# Fitting a helical minibinder to an Inhibitor I9 domain

This site posed a problem of mixed chemistry. Its strands and loops placed hydrophobic side chains among carboxylates, histidines and exposed backbone, so a binder had to cover the greasy parts while compensating polar groups for any water it displaced. The target was an Inhibitor I9 domain-containing protein from Zygosaccharomyces, possibly just one domain of it, and the binder was a 93-residue helical miniprotein. However plausible they look, the structures and binding effects here were all computed rather than measured.

Target sequence: MKLLAILRLIAAAYAATTSYIITVEQTDVPSSFIDSLKQRVNDVGGYITHEFSLIKGFTAELDDSEVSKLQGQVKQAELKSGYYVHIEKDSEVHTFARHEH

Starting binder: SEEEVEEIAKVANEIADKMEEFYYLAYDELERRGINASVGMAFYKLLRNFAKELLEASEEERKALFEEFVEEFDIILKFGGEFLLEFLKYLAQ

Here is the predicted structure of the unmutated complex.
Amino acid sequence: MKLLAILRLIAAAYAATTSYIITVEQTDVPSSFIDSLKQRVNDVGGYITHEFSLIKGFTAELDDSEVSKLQGQVKQAELKSGYYVHIEKDSEVHTFARHEH
Amino acid sequence: SEEEVEEIAKVANEIADKMEEFYYLAYDELERRGINASVGMAFYKLLRNFAKELLEASEEERKALFEEFVEEFDIILKFGGEFLLEFLKYLAQ
Repeated sequence: MKLLAILRLIAAAYAATTSYIITVEQTDVPSSFIDSLKQRVNDVGGYITHEFSLIKGFTAELDDSEVSKLQGQVKQAELKSGYYVHIEKDSEVHTFARHEH
Repeated sequence: SEEEVEEIAKVANEIADKMEEFYYLAYDELERRGINASVGMAFYKLLRNFAKELLEASEEERKALFEEFVEEFDIILKFGGEFLLEFLKYLAQ
């Protein structure tokens, strides 16, 4: 019986949800700017999972289909403010295409 | 003890300084290889801010601060494990 293998495949498919780390380069960034970034994540249907206290940033869950929209909105915030924002995808994200190779 | 705290902060700052050096030295090469180098900034800033807060903390605050550091380091590591590996190789040279 290959039930355990089927369960592992189902878990891998659920692990396709994507986590992102969002950080601001400048340590003097006001908390209001960080709050605006969190709001933009919420606006595209994402949610905040961890707010860092030792660095300026947070982690969030986003649907992969919304990432380009978030990046565009963050780019506008960078241009207005002069703060540099880094958005990075979880390196442990799995896709079925990788597992098929 | 205060001596142990000062030594931990000193080591954390030394690692952060070397990691920042590596970050600027290797950024373009790592990005060319598809390794997320920008997360390296989160690593060395975490170390520096941890060292600063550790020296400013009361004895009662230090346990929570250590737990916070470990948690946040582990979170960043999920995004930047490849950067950290390359940094460790750099140190081993």

In the starting model, binder helices 2 and 3 met the target's F52–I55 loop, while binder F79 lay against the strands around target I21. Helix 2 also reached target E25 and E88. Each mutant was made from, and compared with, the best design up to that point, called the template. All mutations were in the binder.

## Helices 2 and 3 against the strands and the L54 loop

As long as E72D/F79Y was included, the binder was predicted to underperform the starting design. Binder E72 had hydrogen-bonded to target S53 and the backbone of S53 and L54, while binder F79 had rested on target S19, Y20, I21, T59, K89 and D90. Aspartate shortens the carboxylate's reach, and tyrosine adds a hydroxyl that needs room and a partner. Either could have hurt, but the mutant gave no reliable pose to inspect.

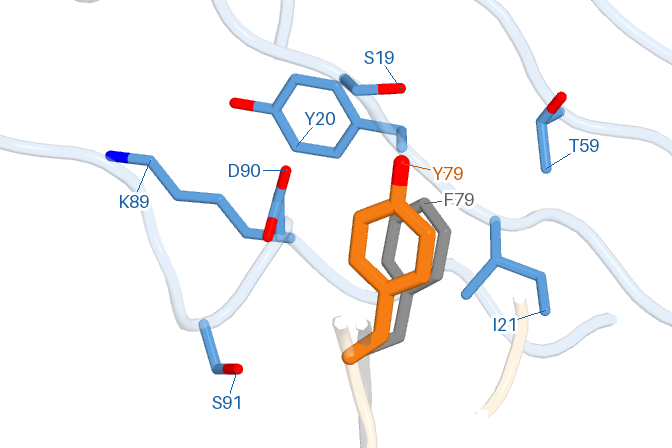
F79Y overlaid on the earlier pose near target S19, I21, T59 and D90, with the old side chain gray, the new one orange and target residues blue. The close-ups each come from a single predicted structure, whose polar contacts are dashed; the text follows the consensus of the predictions, so the two can differ.

With N49F, the binder was expected to bind less tightly. The asparagine had hydrogen-bonded to the backbone of target L54, which a phenyl ring cannot do. The mutant could not be placed confidently, but the likely lesson was that a position beside a leucine can still have a polar job.

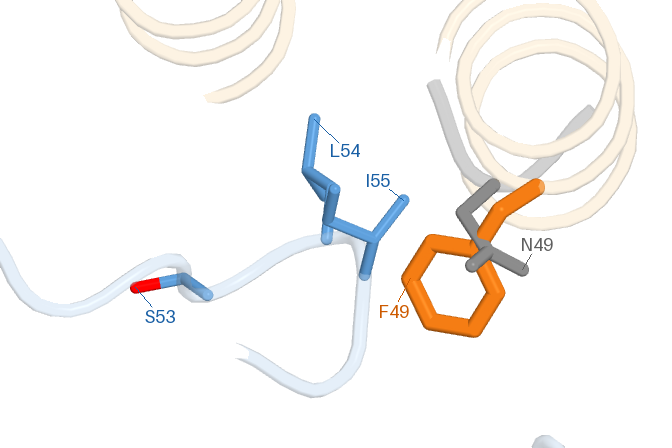
N49F beside target S53, L54 and I55.

The model said S38M/F69M/I76L left the interface about as strong as before. Binder residue 38 exchanged a hydrogen bond to target E88 for packing against H86 and E88. Binder M69 leaned on target L54, which the phenylalanine had only grazed, and binder L76 kept the contact with target F52. Gains and losses may have cancelled, and the starting design remained the template.

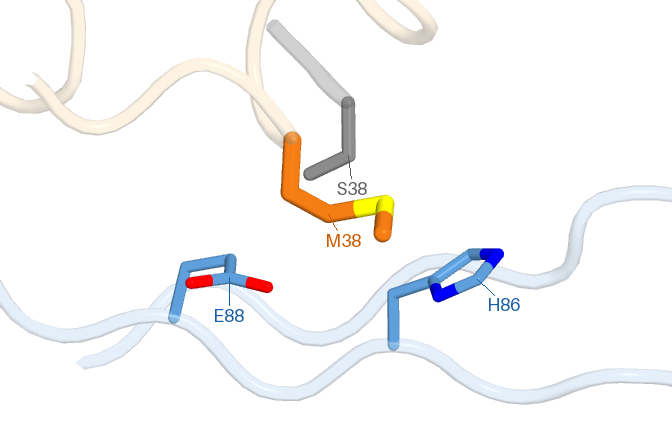
S38M next to target H86 and E88.

Provided it carried S38G/E68T, the binder was predicted to outbind the template, and both mutations were kept. Glycine gave up the hydrogen bond to target E88, while threonine traded one to target S53 for packing on L54. Binder F69 also settled against that leucine, and binder E72 shifted its packing from target L54 to S53, losing its bond to the serine side chain. Better cover for the leucine was a plausible cause, though neither mutation was tested alone.

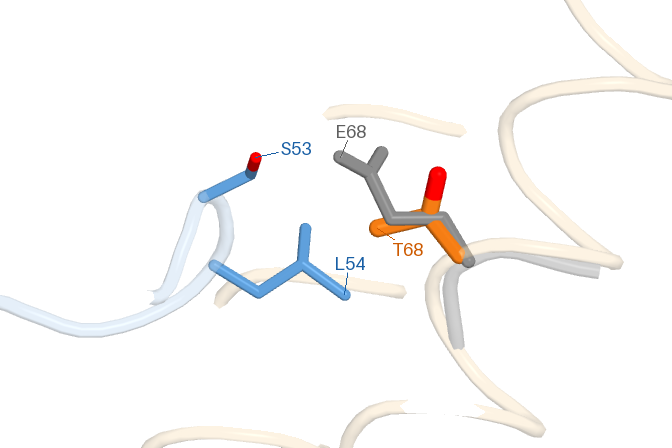
E68T beside target S53 and L54.

## The start of helix 2 and target E88

With V39R/M41R/N49Y, the binder was expected to bind far less tightly. In the template, V39 had brushed target E88, M41 had lain against target E25 and H86, and N49 had bonded to the target L54 backbone. Arginines near glutamates look attractive on paper, yet no trustworthy pose emerged. An aromatic residue at 49 had already fared poorly, but the bulky arginines could have shared the blame.

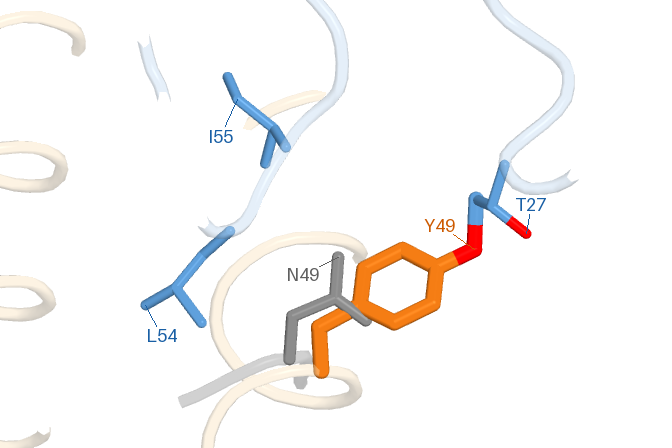
N49Y with target T27, L54 and I55.

The model said V39S greatly strengthened the interface, and this mutant became the template. Where valine had hardly reached target E88, serine hydrogen-bonded to it through both side chain and backbone. The backbones of binder A37 and G38 joined in. The first turn of a helix has free NH groups that suit a carboxylate, and a small hydroxyl-bearing residue probably let the glutamate nest there. That apparently outweighed the new proximity of binder E31, a like charge.

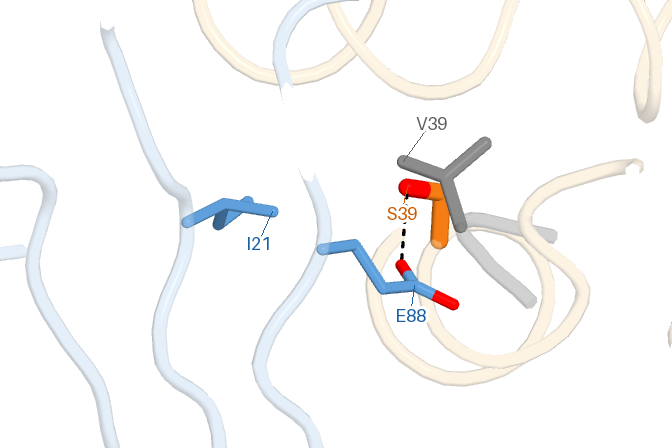
V39S near target I21 and E88.

## Helix 1 and the contacts around target E25

As long as E6R was the only change, predicted binding tracked the template closely. Neither side chain at this helix 1 position made lasting contact with the target, which fitted the indifference to a charge reversal. The mutation was not kept.

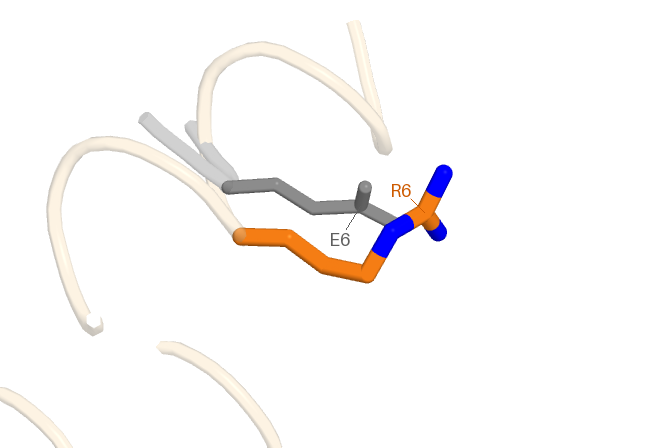
E6R, with no target residue close enough to draw.

With M41S/K45N/D74N, the binder was expected to bind more tightly, and all three were carried forward. Binder S41 still touched target E25 but no longer H86. Binder N45 preserved the hydrogen bond to the target E25 backbone and packed against T27, to which the lysine had hydrogen-bonded. Binder residue 74 stayed out of steady contact. Elsewhere, binder I76 reached target I55, while binder A37 lost its bond to target E88. Shorter side chains may have allowed a closer fit, but the credit could not be divided.

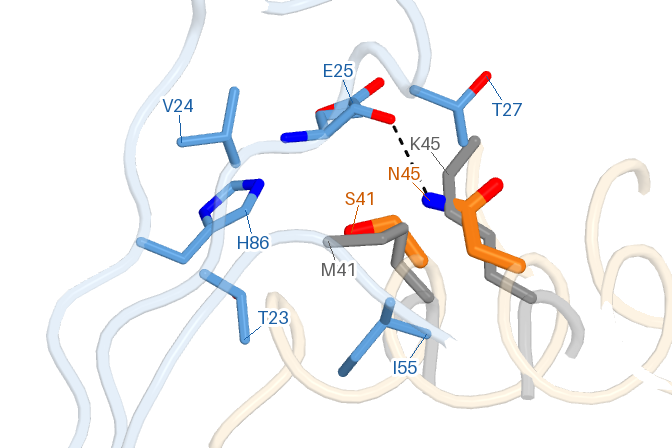
K45N and M41S near target T23, E25, T27, I55 and H86.

The model said E3G left binding essentially intact. Binder position 3 had no persistent target contact before or after. The backbone bond from binder A37 to target E88 reappeared without an evident benefit, and the template stayed as it was.

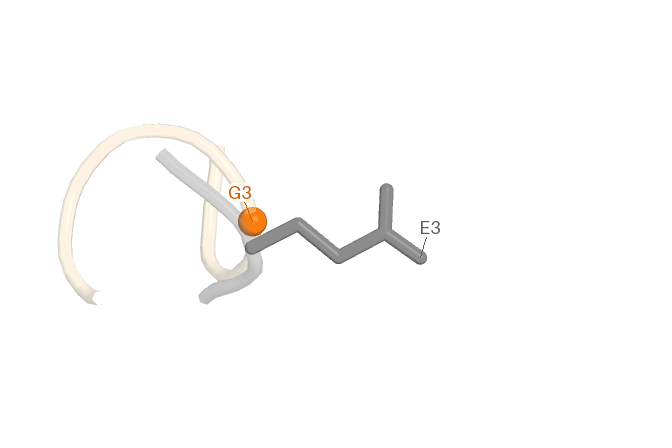
E3G, with no target residue within drawing range.

## The patch around target I21 and the binder's N-terminus

As long as F79I was present, the binder was predicted to fall far short of the template. Isoleucine kept target I21 and D90 and picked up E88, but let go of S19, Y20, T59 and K89. Binder Y23 and Y27 lost their packing on target E25 and H86, and binder S39 lost its backbone bond to target E88, although binder N36 gained a bond there. A branched aliphatic group apparently could not cover the surface that the flat ring had spanned.

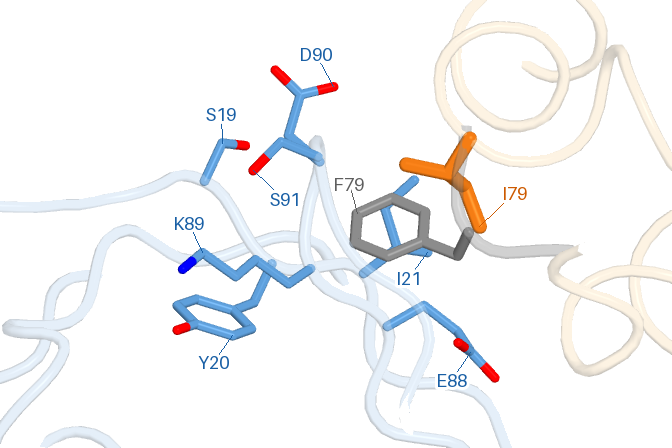
F79I among target S19, Y20, I21, E88 and D90.

With E4L, the binder was expected to bind more tightly, making this the new template. Neither residue had a steady contact with the target. The bond from binder A37 to target E88 returned, but it had also done so with E3G, so the contacts did not explain the gain.

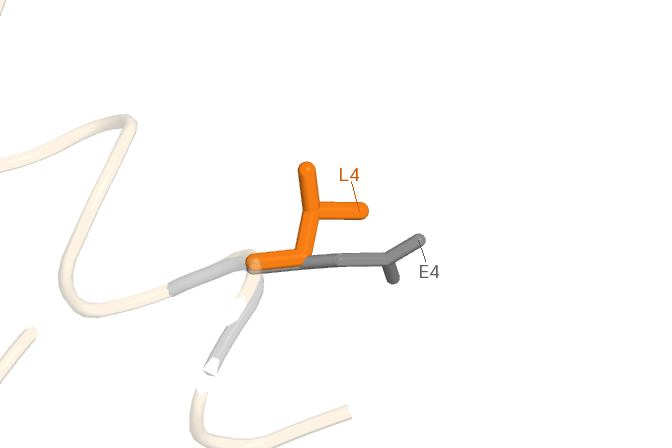
E4L with the old binder overlaid on the new pose and no target residue near enough to draw.

The model said F79V weakened the interface. Like isoleucine, valine reached only target I21, E88 and D90. Neighbours adjusted, with binder I75 touching target I21 and the binder G38 backbone bonding to target H86, while binder Y27 left that histidine. Loss of the ring's broad coverage again seemed responsible, although the smaller valine cost less than isoleucine had on the previous template, so size alone was not the explanation.

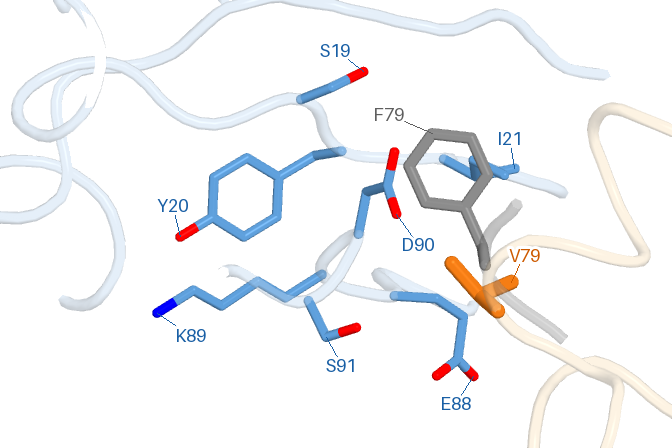
F79V among target S19, I21, E88, K89 and D90.

## Helix 3 from the S53 loop to the strands

Once E72H was included, the binder was predicted to underperform the template by a wide margin. The glutamate had hydrogen-bonded to the side chains of target H50 and S53 and the backbone of S53 and L54. Histidine retained the bonds to S53 and packed on F52 and L54, but lost the bonds to H50 and the L54 backbone. Binder F69 also came off target L54. A charged carboxylate probably suited this cluster of donors better than a mostly neutral ring.

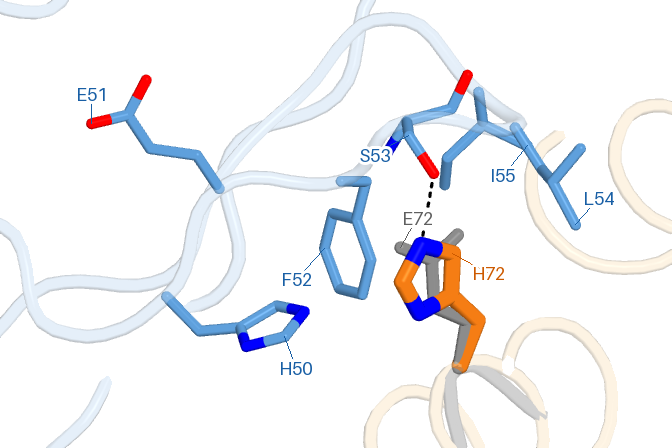
E72H against target H50, F52, S53 and L54.

With T68W, much weaker binding was expected. Tryptophan touched target S53 as well as L54, but binder F69 lost its hold on that leucine and binder E72 lost its bond to target H50. The backbone pairing between binder K78 and target S91 went too. The large indole may have wedged helix 3 out of position.

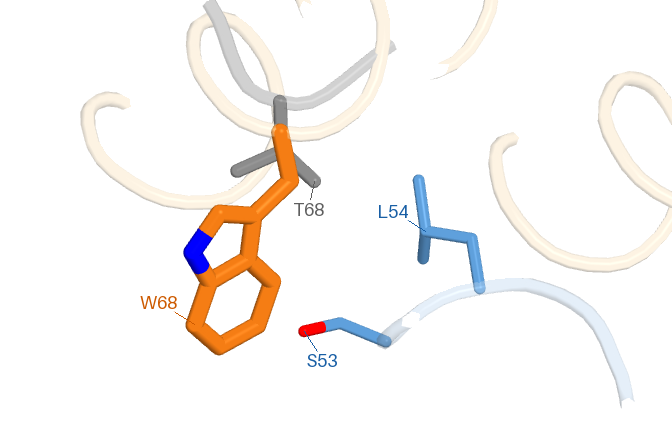
T68W beside target S53 and L54.

The model said E53M/L77V/F79L weakened the interface severely. Binder M53 packed against target L54, which the glutamate had only skimmed, and binder position 77 remained out of steady contact. Binder L79 held target S19, I21, T59 and D90 but lost Y20 and K89, and binder Y27 again parted from target H86. The earlier mutants made the missing phenyl ring the natural suspect, though it was not isolated here.

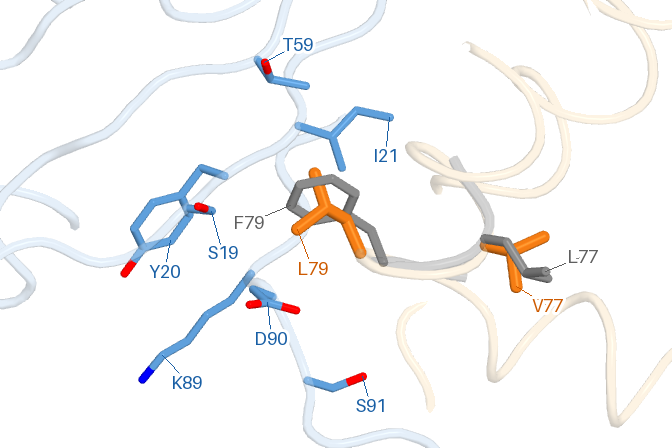
F79L and L77V with target S19, Y20, I21, T59, K89 and D90.

As long as it carried E72H/K78Q/G80H, the binder was predicted to lag far behind the template. This time binder H72 did bond to target H50, but it still missed the L54 backbone. Binder Q78 kept a bond to target S91 while losing the backbone-to-backbone pairing. Binder H80 pressed on target E88, where glycine had made no steady contact, and the backbones of binder A37 and S39 released that glutamate. E72H had been very costly alone, and crowding around target E88 may have added to the damage.

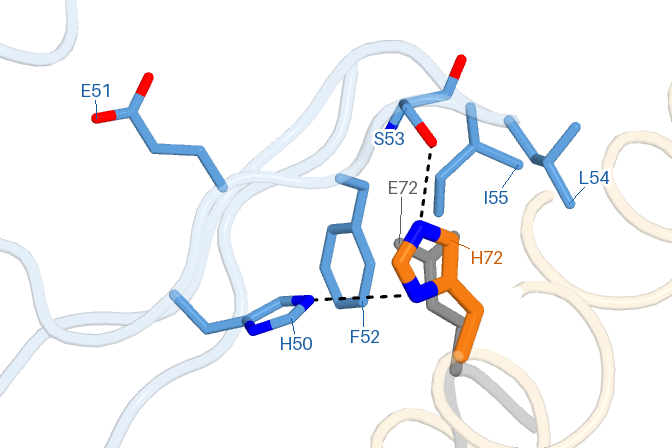
E72H in the triple mutant, near target H50, F52, S53 and L54.

With Y24D/E72L/F79N, the binder was expected to bind far less tightly. No dependable pose was found, so only the old contacts offered clues. Binder Y24 had hydrogen-bonded to target E25, which aspartate could repel. Leucine could not reproduce the hydrogen bonds of binder E72, and asparagine offered little of the hydrophobic surface of binder F79. Any of these could have contributed.

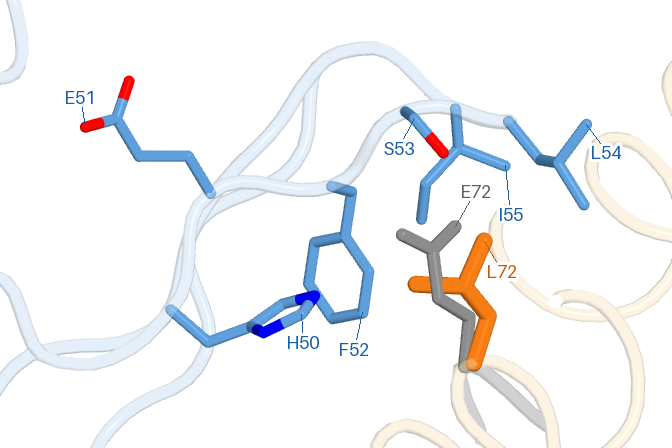
E72L overlaid on the earlier pose beside target H50, F52, S53 and L54.

## The whole interface

The best design was the template established by E4L, carrying E4L/S38G/V39S/M41S/K45N/E68T/D74N. It was predicted to bind far better than the start, and its interface was modelled with confidence.

Final binder: SEELVEEIAKVANEIADKMEEFYYLAYDELERRGINAGSGSAFYNLLRNFAKELLEASEEERKALFETFVEEFNIILKFGGEFLLEFLKYLAQ

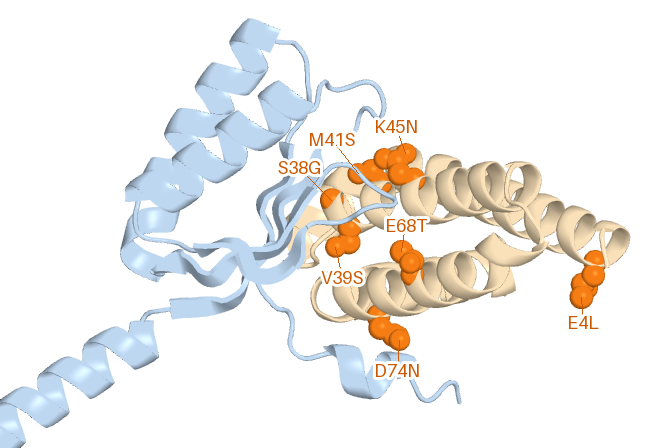
The final complex, with the target pale blue, the binder pale orange and side chains that differ from the start shown as orange spheres.

The predictions favored phenylalanine at binder position 79, spread over the patch around target I21, and glutamate at 72, bonded to target H50 and the S53–L54 loop. They also favored serine at 39, the clearest single gain, which joined the neighbouring backbone in holding target E88. Asparagine at 49 supplied a hydrogen bond to the target L54 backbone.

Around these positions, binder L46, T68, F69, I75 and I76 covered the hydrophobic side chains of the target's F52–I55 loop, and the binder K78 backbone paired with target S91. Small polar residues at binder 41 and 45, favored only as part of a combined mutation, met target E25 alongside binder Y23 and Y24.

The predictions argued against aliphatic replacements at binder 79, histidine at 72, an aromatic ring at 49 and tryptophan's bulk at 68. Extra packing did not pay in these models when it came at the expense of the established hydrogen bonds to the backbone of target L54 or S91.